# Antibody Fv substitutions against a snowdrop lectin

The target was the bulb-type lectin domain of the mannose-specific lectin from *Galanthus nivalis*.

Target sequence: DNILYSGETLSTGEFLNYGSFVFIMQEDCNLVLYDVDKPIWATNTGGLSRSCFLSMQTDGNLVVYNPSNKPIWASNTGGQNGNYVCILQKDRNVVIYGTDRWATGTHTG

Starting Fv, numbered sequentially along each chain: VH: EVQLVESGGGLVQPGGSLRLSCAASGFFFILYNMNWVRQAPGKGLEWVGQIKIRTDGYTTHYAESVKGRFTISRDDSKNSLYLQMNSLKTEDTAVYYCARALAKVNALNYWGQGTTVTVSS VL: DIVMTQTPLSLSVTPGQPASISCKSSQSLLDSKGFNLLNWVLQKPGQSPQRLIYEVPYRSSGVPDRFSGSGSGTDFTLKISRVEAEDVGVYYCMQHYDLMTFGQGTKLEIK

Computed backbone of the complex, before any changes:
Amino acid sequence: DNILYSGETLSTGEFLNYGSFVFIMQEDCNLVLYDVDKPIWATNTGGLSRSCFLSMQTDGNLVVYNPSNKPIWASNTGGQNGNYVCILQKDRNVVIYGTDRWATGTHTG
Amino acid sequence: EVQLVESGGGLVQPGGSLRLSCAASGFFFILYNMNWVRQAPGKGLEWVGQIKIRTDGYTTHYAESVKGRFTISRDDSKNSLYLQMNSLKTEDTAVYYCARALAKVNALNYWGQGTTVTVSS
Amino acid sequence: DIVMTQTPLSLSVTPGQPASISCKSSQSLLDSKGFNLLNWVLQKPGQSPQRLIYEVPYRSSGVPDRFSGSGSGTDFTLKISRVEAEDVGVYYCMQHYDLMTFGQGTKLEIK
């Protein structure tokens, strides 16, 4: 899977992938984008904790938490509550999208 | 789903040789140090050795009990780990597990089902 | 080699009661970054080992919070706050400070 929806998490060791691209919440608490085995981008939070998890929040912020729910890293994109997705794209970019353009308006809530 | 599947176990005489394989799937094998761990019948777990990832030079380490007799290798293109066992002894009789550890942490986190090696006359 | 010593080697627990297993290492497992390189592994009957805790006190994903690890340096404890039938098996401590070595194992049974 290459999409993390708002309200979802990547637990320690879980990842998004597209082909040879991997966006992984590592056991060392580093969040790393790999192309094959080459780290392309990282939060550089390795060694700050263990058992960290990544949350795509409903406020649009993407946050790495330690097991005590203390934020270790954030995209700092928090704002209006809404629906967001974090996508590992085929161009190797990881992007948060949150602006809707059209809906059926058929939600049950 | 992470899978590690060992094969190649069997019956062999003392002094013989055997080659074990471990096929990996469901994870990015190239990020993980790969290990062999064995368990003699009715006994506890014993680490056999490790091979590190490519960016760490594929270096190998072995338990003293197997050093010089066993060789670990990996083929990242086939997502495969191997154990070449030479000069086998009866005390090498065990179930052999392959196990992974993320290279950055090096703590074993997932284990295969094991393959049985019996060394006996 | 670093020697790992577990006590007790066997333990029988009434369901719902706590359990505690001790592990002592022959040298400190505390690394330069402040992590204790000590892990806890469970092997249920007829199954492969599974990791419960890595680098005490951190729980692996999916492991219930009734399992907790504590200790530092040379002395470590695994606690199960309320033992359940599914917790039966052999518990091993394991270090990865210098090579890797396991304790002897602690067999947990339900009485």

All structures and binding changes here were predicted computationally, not measured.

## Heavy-chain Tyr31, His102 and Arg105

The first candidate had three heavy-chain substitutions: tyrosine in place of Leu31, histidine in place of Leu102 and arginine in place of Val105. On the target, Leu31 had touched Tyr34, Leu102 had touched Gln26 and Glu27, and Val105 had lain against Glu27, Asp28 and Arg50.

It ranked far worse than the starting design, which remained the running best. No reliable pose emerged, and no single substitution could be blamed.

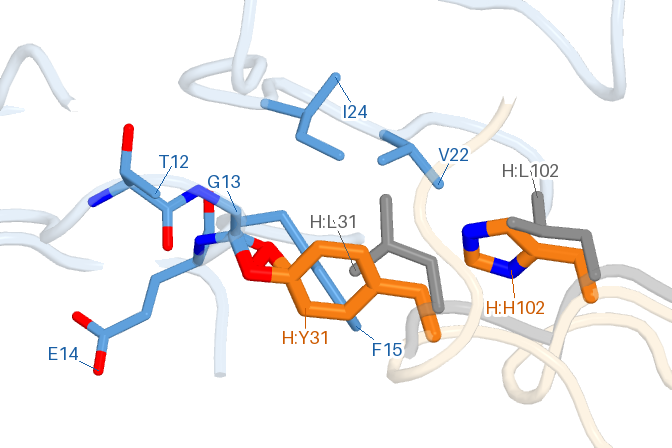
Heavy-chain tyrosine in place of Leu31 and histidine in place of Leu102, with the old binder overlaid on the new pose (old side chains gray, new orange, target residues including Phe15, Val22 and Ile24 blue). These views use one predicted model apiece and draw its polar contacts as dashes; a bond that most other predictions lack is treated as absent in the text.

## Light-chain Glu58

Glutamate went in place of light-chain Tyr58, which had rested on the target's Arg50, Ser51 and Pro67. Predicted affinity fell sharply, and the complex could not be modelled with confidence. A carboxylate probably could not replace the ring's packing, even near an arginine.

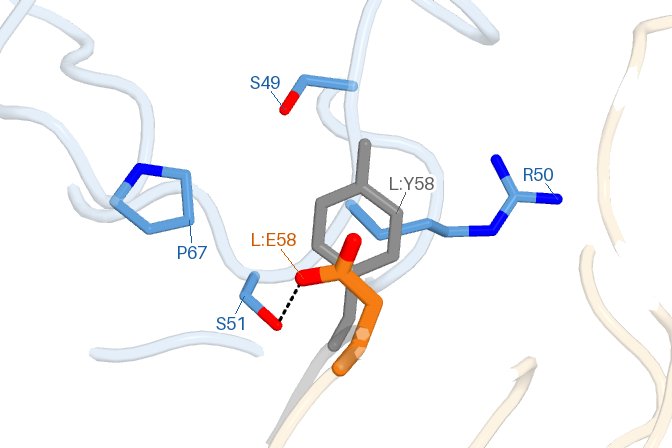
Glutamate in place of light-chain Tyr58, with target Arg50, Ser51 and Pro67.

## Heavy-chain Ile105

Isoleucine in place of heavy-chain Val105 added one carbon beside the target's Glu27, Asp28 and Arg50. This candidate probably ranked worse. Isoleucine kept those partners and the heavy chain gained contacts with target Asp37, but other binder side chains lost packing against target Glu27, Asp28 and Ser51, hinting at crowding.

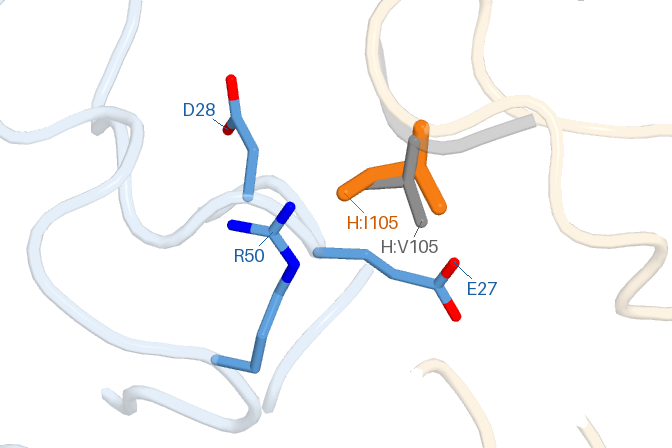
Isoleucine in place of heavy-chain Val105, with target Glu27, Asp28 and Arg50.

## Light-chain Trp58

Tryptophan in place of light-chain Tyr58 enlarged the ring facing the target's Arg50, Ser51 and Pro67. It came out behind in the prediction. Those contacts survived, but light-chain Phe35 left target Ser49, and light-chain Ser61 lost its hydrogen bond to the target's Thr12 backbone. The bigger ring may have shifted the light chain.

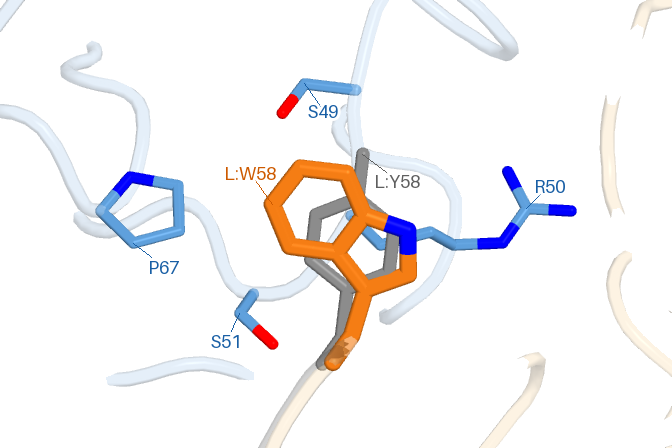
Tryptophan in place of light-chain Tyr58, with target Arg50, Ser51 and Pro67.

## Heavy-chain Met30

This candidate had methionine in place of heavy-chain Ile30, which had touched the target's Val36 and Asp37. The substitution was expected to reduce affinity. Methionine reached the same residues, while light-chain Tyr54 gained a hydrogen bond to target Ser51 but lost its hold on target Glu27. A longer, unbranched side chain perhaps seated the Fv differently.

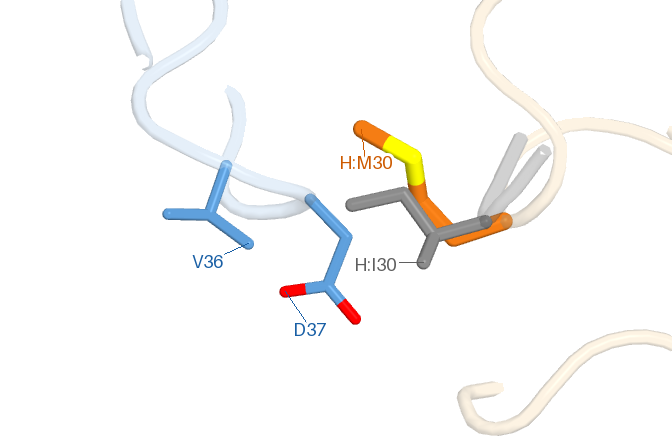
Methionine in place of heavy-chain Ile30, with target Val36 and Asp37.

## Light-chain Asp55

Aspartate in place of light-chain Glu55 shortened the side chain that formed a salt bridge with the target's Arg50. Predicted affinity rose, and this became the running best. Aspartate kept the bridge and also packed against the arginine. That snugger pairing seemingly outweighed a lost hydrogen bond between light-chain Ser61 and the target's Thr12 backbone.

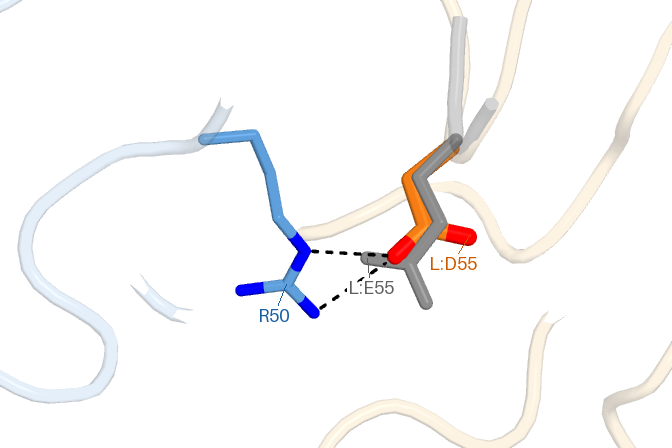
Aspartate in place of light-chain Glu55, with target Arg50.

## Heavy-chain Ser104

Serine went in place of heavy-chain Lys104, which had leaned on the target's Asp28. The substitution was predicted to be harmless but no help, and was not kept. Serine still touched Asp28 and added a hydrogen bond to it, while heavy-chain Phe28 lost contact with target Asn17. The lysine's charge appeared dispensable.

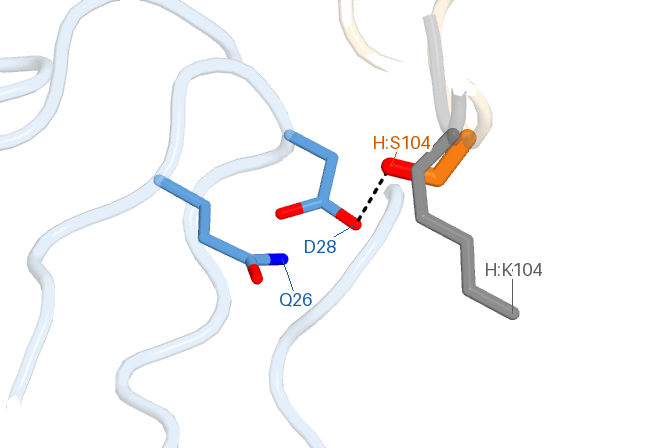
Serine in place of heavy-chain Lys104, with target Gln26 and Asp28.

## Heavy-chain Asn102 with light-chain Glu55 and Ala56

This candidate combined asparagine in place of heavy-chain Leu102, glutamate in place of light-chain Asp55 and alanine in place of light-chain Val56. The leucine had touched target Gln26 and Glu27, the aspartate had paired with target Arg50, and the valine had no consistent target partner.

It ranked slightly better and became the running best. Asparagine touched only Glu27, glutamate kept the salt bridge without the extra packing, and alanine made no lasting contact. Heavy-chain Leu31 also reached target Asp37. These mixed changes did not explain the gain.

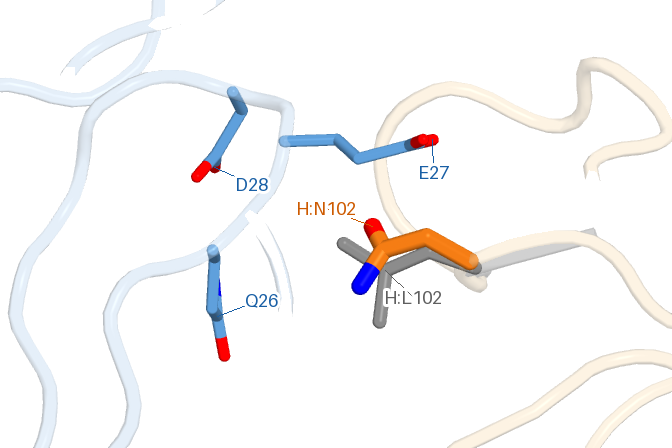
Asparagine in place of heavy-chain Leu102, with target Gln26, Glu27 and Asp28.

## Heavy-chain Trp105

Tryptophan was put in place of heavy-chain Val105, amid the target's Glu27, Asp28 and Arg50. The candidate came out far behind in the prediction. The ring met the same residues and new hydrogen bonds appeared elsewhere, but heavy-chain Asn109 lost its hydrogen bond and packing with Glu27, and heavy-chain Lys104 left Asp28. The added bulk likely pushed its neighbours away.

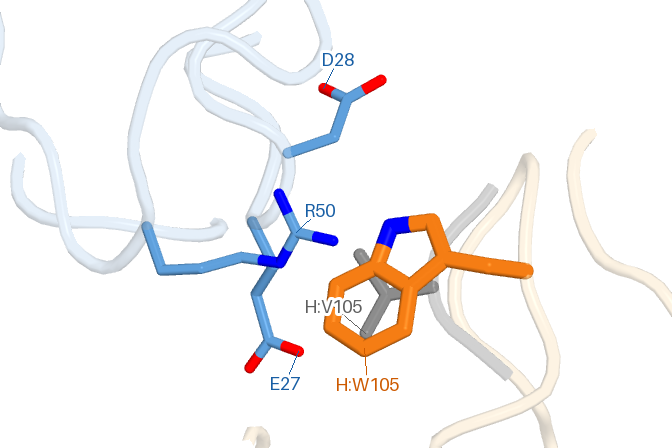
Tryptophan in place of heavy-chain Val105, with target Glu27, Asp28 and Arg50.

## Heavy-chain Met102 and Ser104 with light-chain Arg98

The heavy chain received methionine in place of Asn102 and serine in place of Lys104, where the old residues had touched target Glu27 and Asp28, respectively. Arginine also went in place of light-chain Asp98, which had no stable target contact.

Predicted affinity rose slightly, and all three entered the running best. Methionine and serine kept their predecessors' contacts and both reached target Gln26, while arginine found no steady partner. Light-chain Tyr54 traded a hydrogen bond to target Ser51 for one to the Glu27 backbone. Broader packing may have helped, but no substitution's share was isolated.

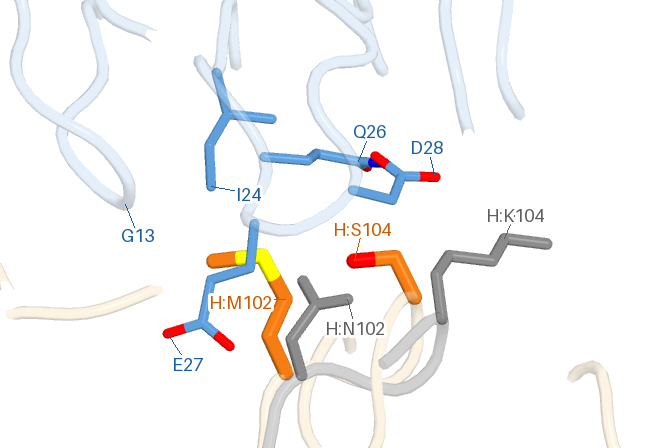
Heavy-chain methionine in place of Asn102 and serine in place of Lys104, with target Gln26, Glu27 and Asp28.

## Heavy-chain Arg52, Lys54 and Lys104

Here the heavy chain had arginine in place of Lys52, lysine in place of Arg54 and lysine in place of Ser104. Lys52 had lacked a regular target partner, Arg54 had formed a salt bridge with target Asp37, and Ser104 had touched target Gln26 and Asp28.

The ranking hardly moved, and the running best stood. Arg52 remained unengaged, Lys54 only grazed Asp37, and Lys104 touched Asp28 alone. The salt bridge may have mattered little, unless the other substitutions compensated.

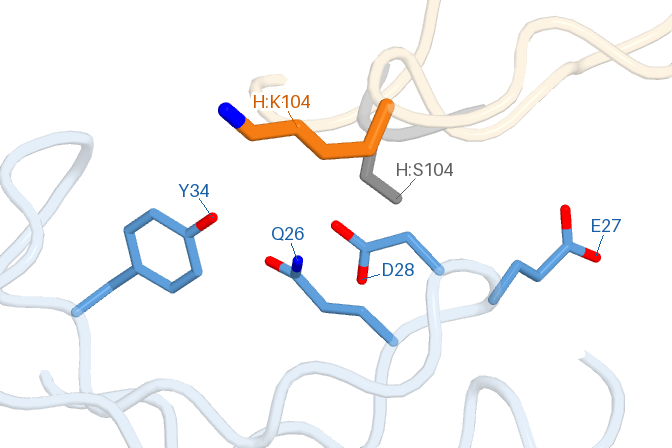
Lysine in place of heavy-chain Ser104, with target Gln26, Glu27 and Asp28.

## Heavy-chain Lys105

Lysine in place of heavy-chain Val105 brought a positive charge to the position touching target Glu27, Asp28 and Arg50. It was predicted to be very harmful, and gave no trustworthy pose. Despite the two acids, this spot probably needed a compact nonpolar group, and Arg50 may also have repelled the lysine.

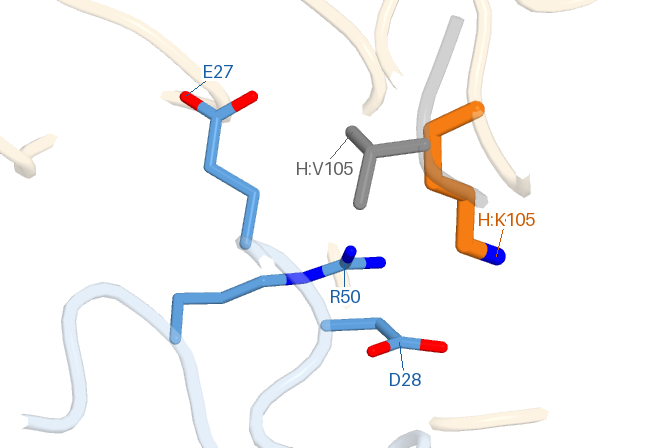
Lysine in place of heavy-chain Val105, with target Glu27, Asp28 and Arg50.

## Light-chain Tyr55

Tyrosine went in place of light-chain Glu55, the salt-bridge partner of the target's Arg50. Predicted affinity fell steeply. Tyrosine lay against Arg50 and hydrogen-bonded to it, but the bridge was gone and heavy-chain Val105 no longer touched that arginine. A neutral ring was apparently a poor replacement for a negative charge.

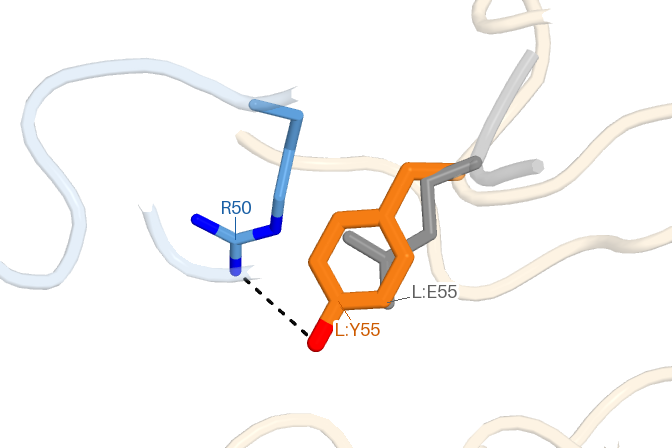
Tyrosine in place of light-chain Glu55, with target Arg50.

## Heavy-chain Leu102 and Gln105 with light-chain Arg61

This candidate had leucine in place of heavy-chain Met102, glutamine in place of heavy-chain Val105 and arginine in place of light-chain Ser61. On the target, methionine had touched Gln26 and Glu27, valine had met Glu27, Asp28 and Arg50, and serine had just brushed Ser11 and Thr12.

It ranked far worse, and its placement on the lectin was uncertain. Earlier results made the loss of valine the likeliest cause, though it was not isolated here.

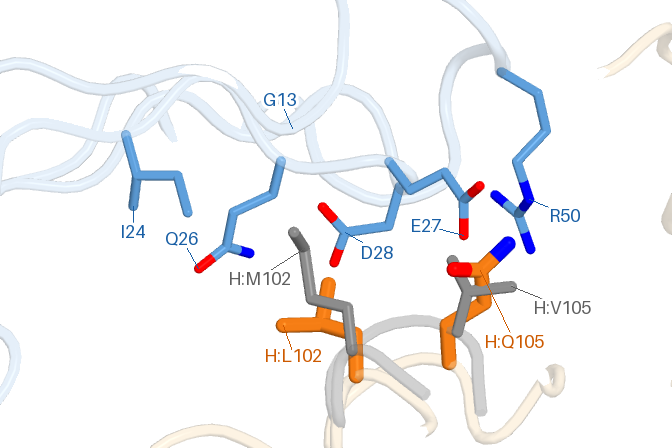
Heavy-chain leucine in place of Met102 and glutamine in place of Val105, with target Gln26, Glu27, Asp28 and Arg50.

## Heavy-chain Val30

Valine in place of heavy-chain Ile30 trimmed the side chain resting on the target's Val36 and Asp37. It was expected to enhance affinity slightly and was carried forward. The contacts were unchanged. Together with the methionine result, this suggested that a short, branched side chain fitted more easily.

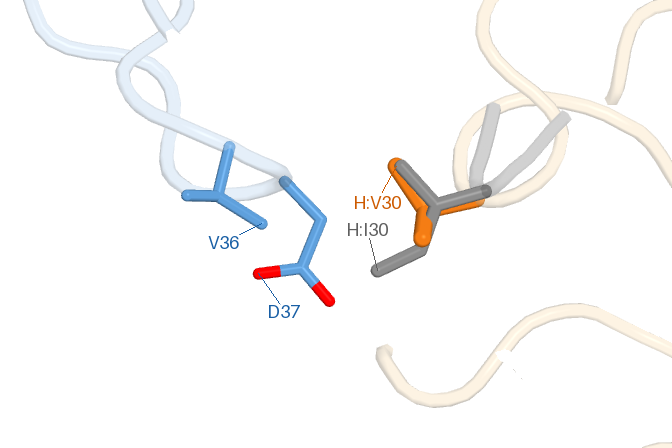
Valine in place of heavy-chain Ile30, with target Val36 and Asp37.

## Heavy-chain Phe104

Phenylalanine was put in place of heavy-chain Ser104, which now touched only the target's Asp28. Predicted affinity stayed about level, and serine was retained. The ring also met Asp28, while light-chain Tyr58 lost contact with target Pro67. Position 104 seemed to accept very different side chains.

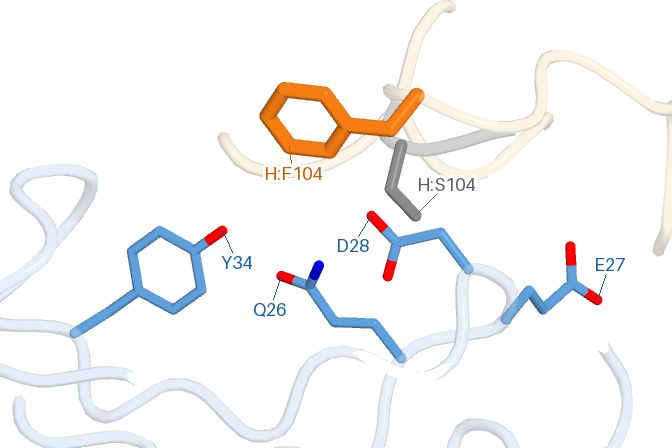
Phenylalanine in place of heavy-chain Ser104, with target Gln26, Asp28 and Tyr34.

## Light-chain Val56

Valine in place of light-chain Ala56 restored the starting residue at a position with no persistent target contact. The candidate came out slightly ahead in the prediction and became the running best. Valine did not engage the target either, so the contacts offered no explanation.

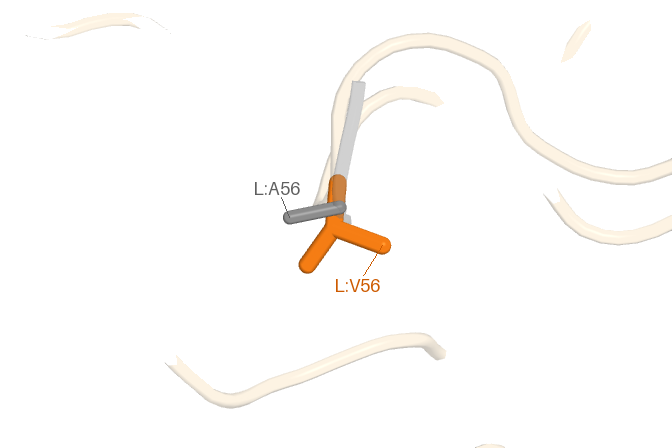
Valine in place of light-chain Ala56, with no target residue near enough to draw.

## Heavy-chain Lys54, Phe102 and Lys104

The heavy chain received lysine in place of Arg54, phenylalanine in place of Met102 and lysine in place of Ser104. On the target, arginine had formed a salt bridge with Asp37, methionine had touched Gln26 and Glu27, and serine had touched Asp28.

The candidate ranked about level with the running best and was not kept. Positions 102 and 104 held their partners, Lys54 scarcely reached Asp37, and heavy-chain Leu31 and Val105 lost contact with target Asp37 and Arg50, respectively. The substituted positions appeared tolerant, although opposing effects could have cancelled.

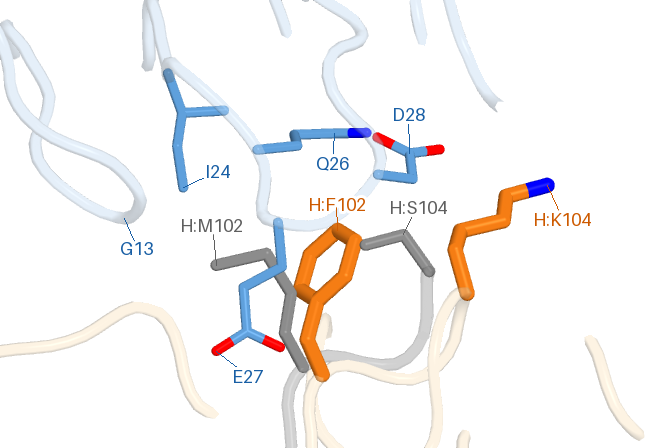
Heavy-chain phenylalanine in place of Met102 and lysine in place of Ser104, with target Gln26, Glu27 and Asp28.

## The final design

The best design overall was the candidate that restored light-chain Val56, and it ranked far better than the start. It carried heavy-chain valine in place of Ile30, methionine in place of Leu102 and serine in place of Lys104, plus light-chain arginine in place of Asp98.

Final Fv: VH: EVQLVESGGGLVQPGGSLRLSCAASGFFFVLYNMNWVRQAPGKGLEWVGQIKIRTDGYTTHYAESVKGRFTISRDDSKNSLYLQMNSLKTEDTAVYYCARAMASVNALNYWGQGTTVTVSS VL: DIVMTQTPLSLSVTPGQPASISCKSSQSLLDSKGFNLLNWVLQKPGQSPQRLIYEVPYRSSGVPDRFSGSGSGTDFTLKISRVEAEDVGVYYCMQHYRLMTFGQGTKLEIK

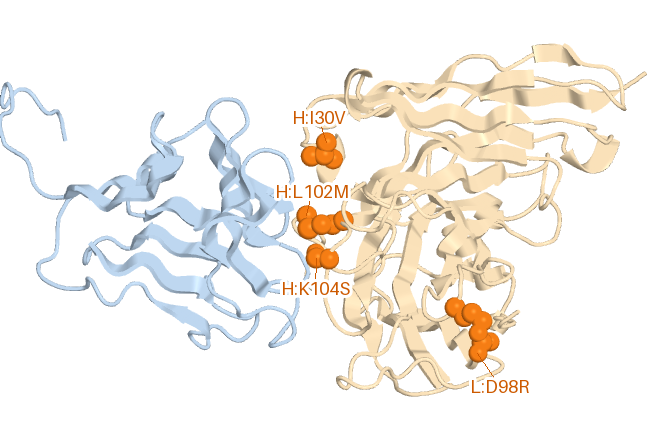
The final complex, with the target pale blue, the binder pale orange and side chains differing from the start as orange spheres.

## What the predictions favored

The modelled interface centred on the target's Glu27, Asp28 and Arg50. The predictions favored a small, branched, nonpolar valine against them at heavy-chain 105, an acid facing Arg50 at light-chain 55, and tyrosine over target Arg50, Ser51 and Pro67 at light-chain 58. Aspartate ranked above glutamate at light-chain 55 when compared alone, although the final design had glutamate. Against target Val36 and Asp37, heavy-chain 30 did best with a short, branched residue.

Light-chain Arg51 and Tyr54 and heavy-chain Asn109 supplied polar partners for target Glu27. Light-chain Phe35 covered target Gly47, Ser49 and Arg50, and heavy-chain Phe28 covered target Phe15, Asn17 and Val22. None of these binder residues was varied, so their importance was untested. Heavy-chain 104 was permissive, as heavy-chain 54 and 102 appeared to be in some combinations.

The predictions argued against bulk or positive charge at heavy-chain 105, methionine at heavy-chain 30, losing the acid at light-chain 55, and glutamate or tryptophan at light-chain 58. An opposite charge nearby on the target was not reason enough to replace a well-packed side chain with a charged one.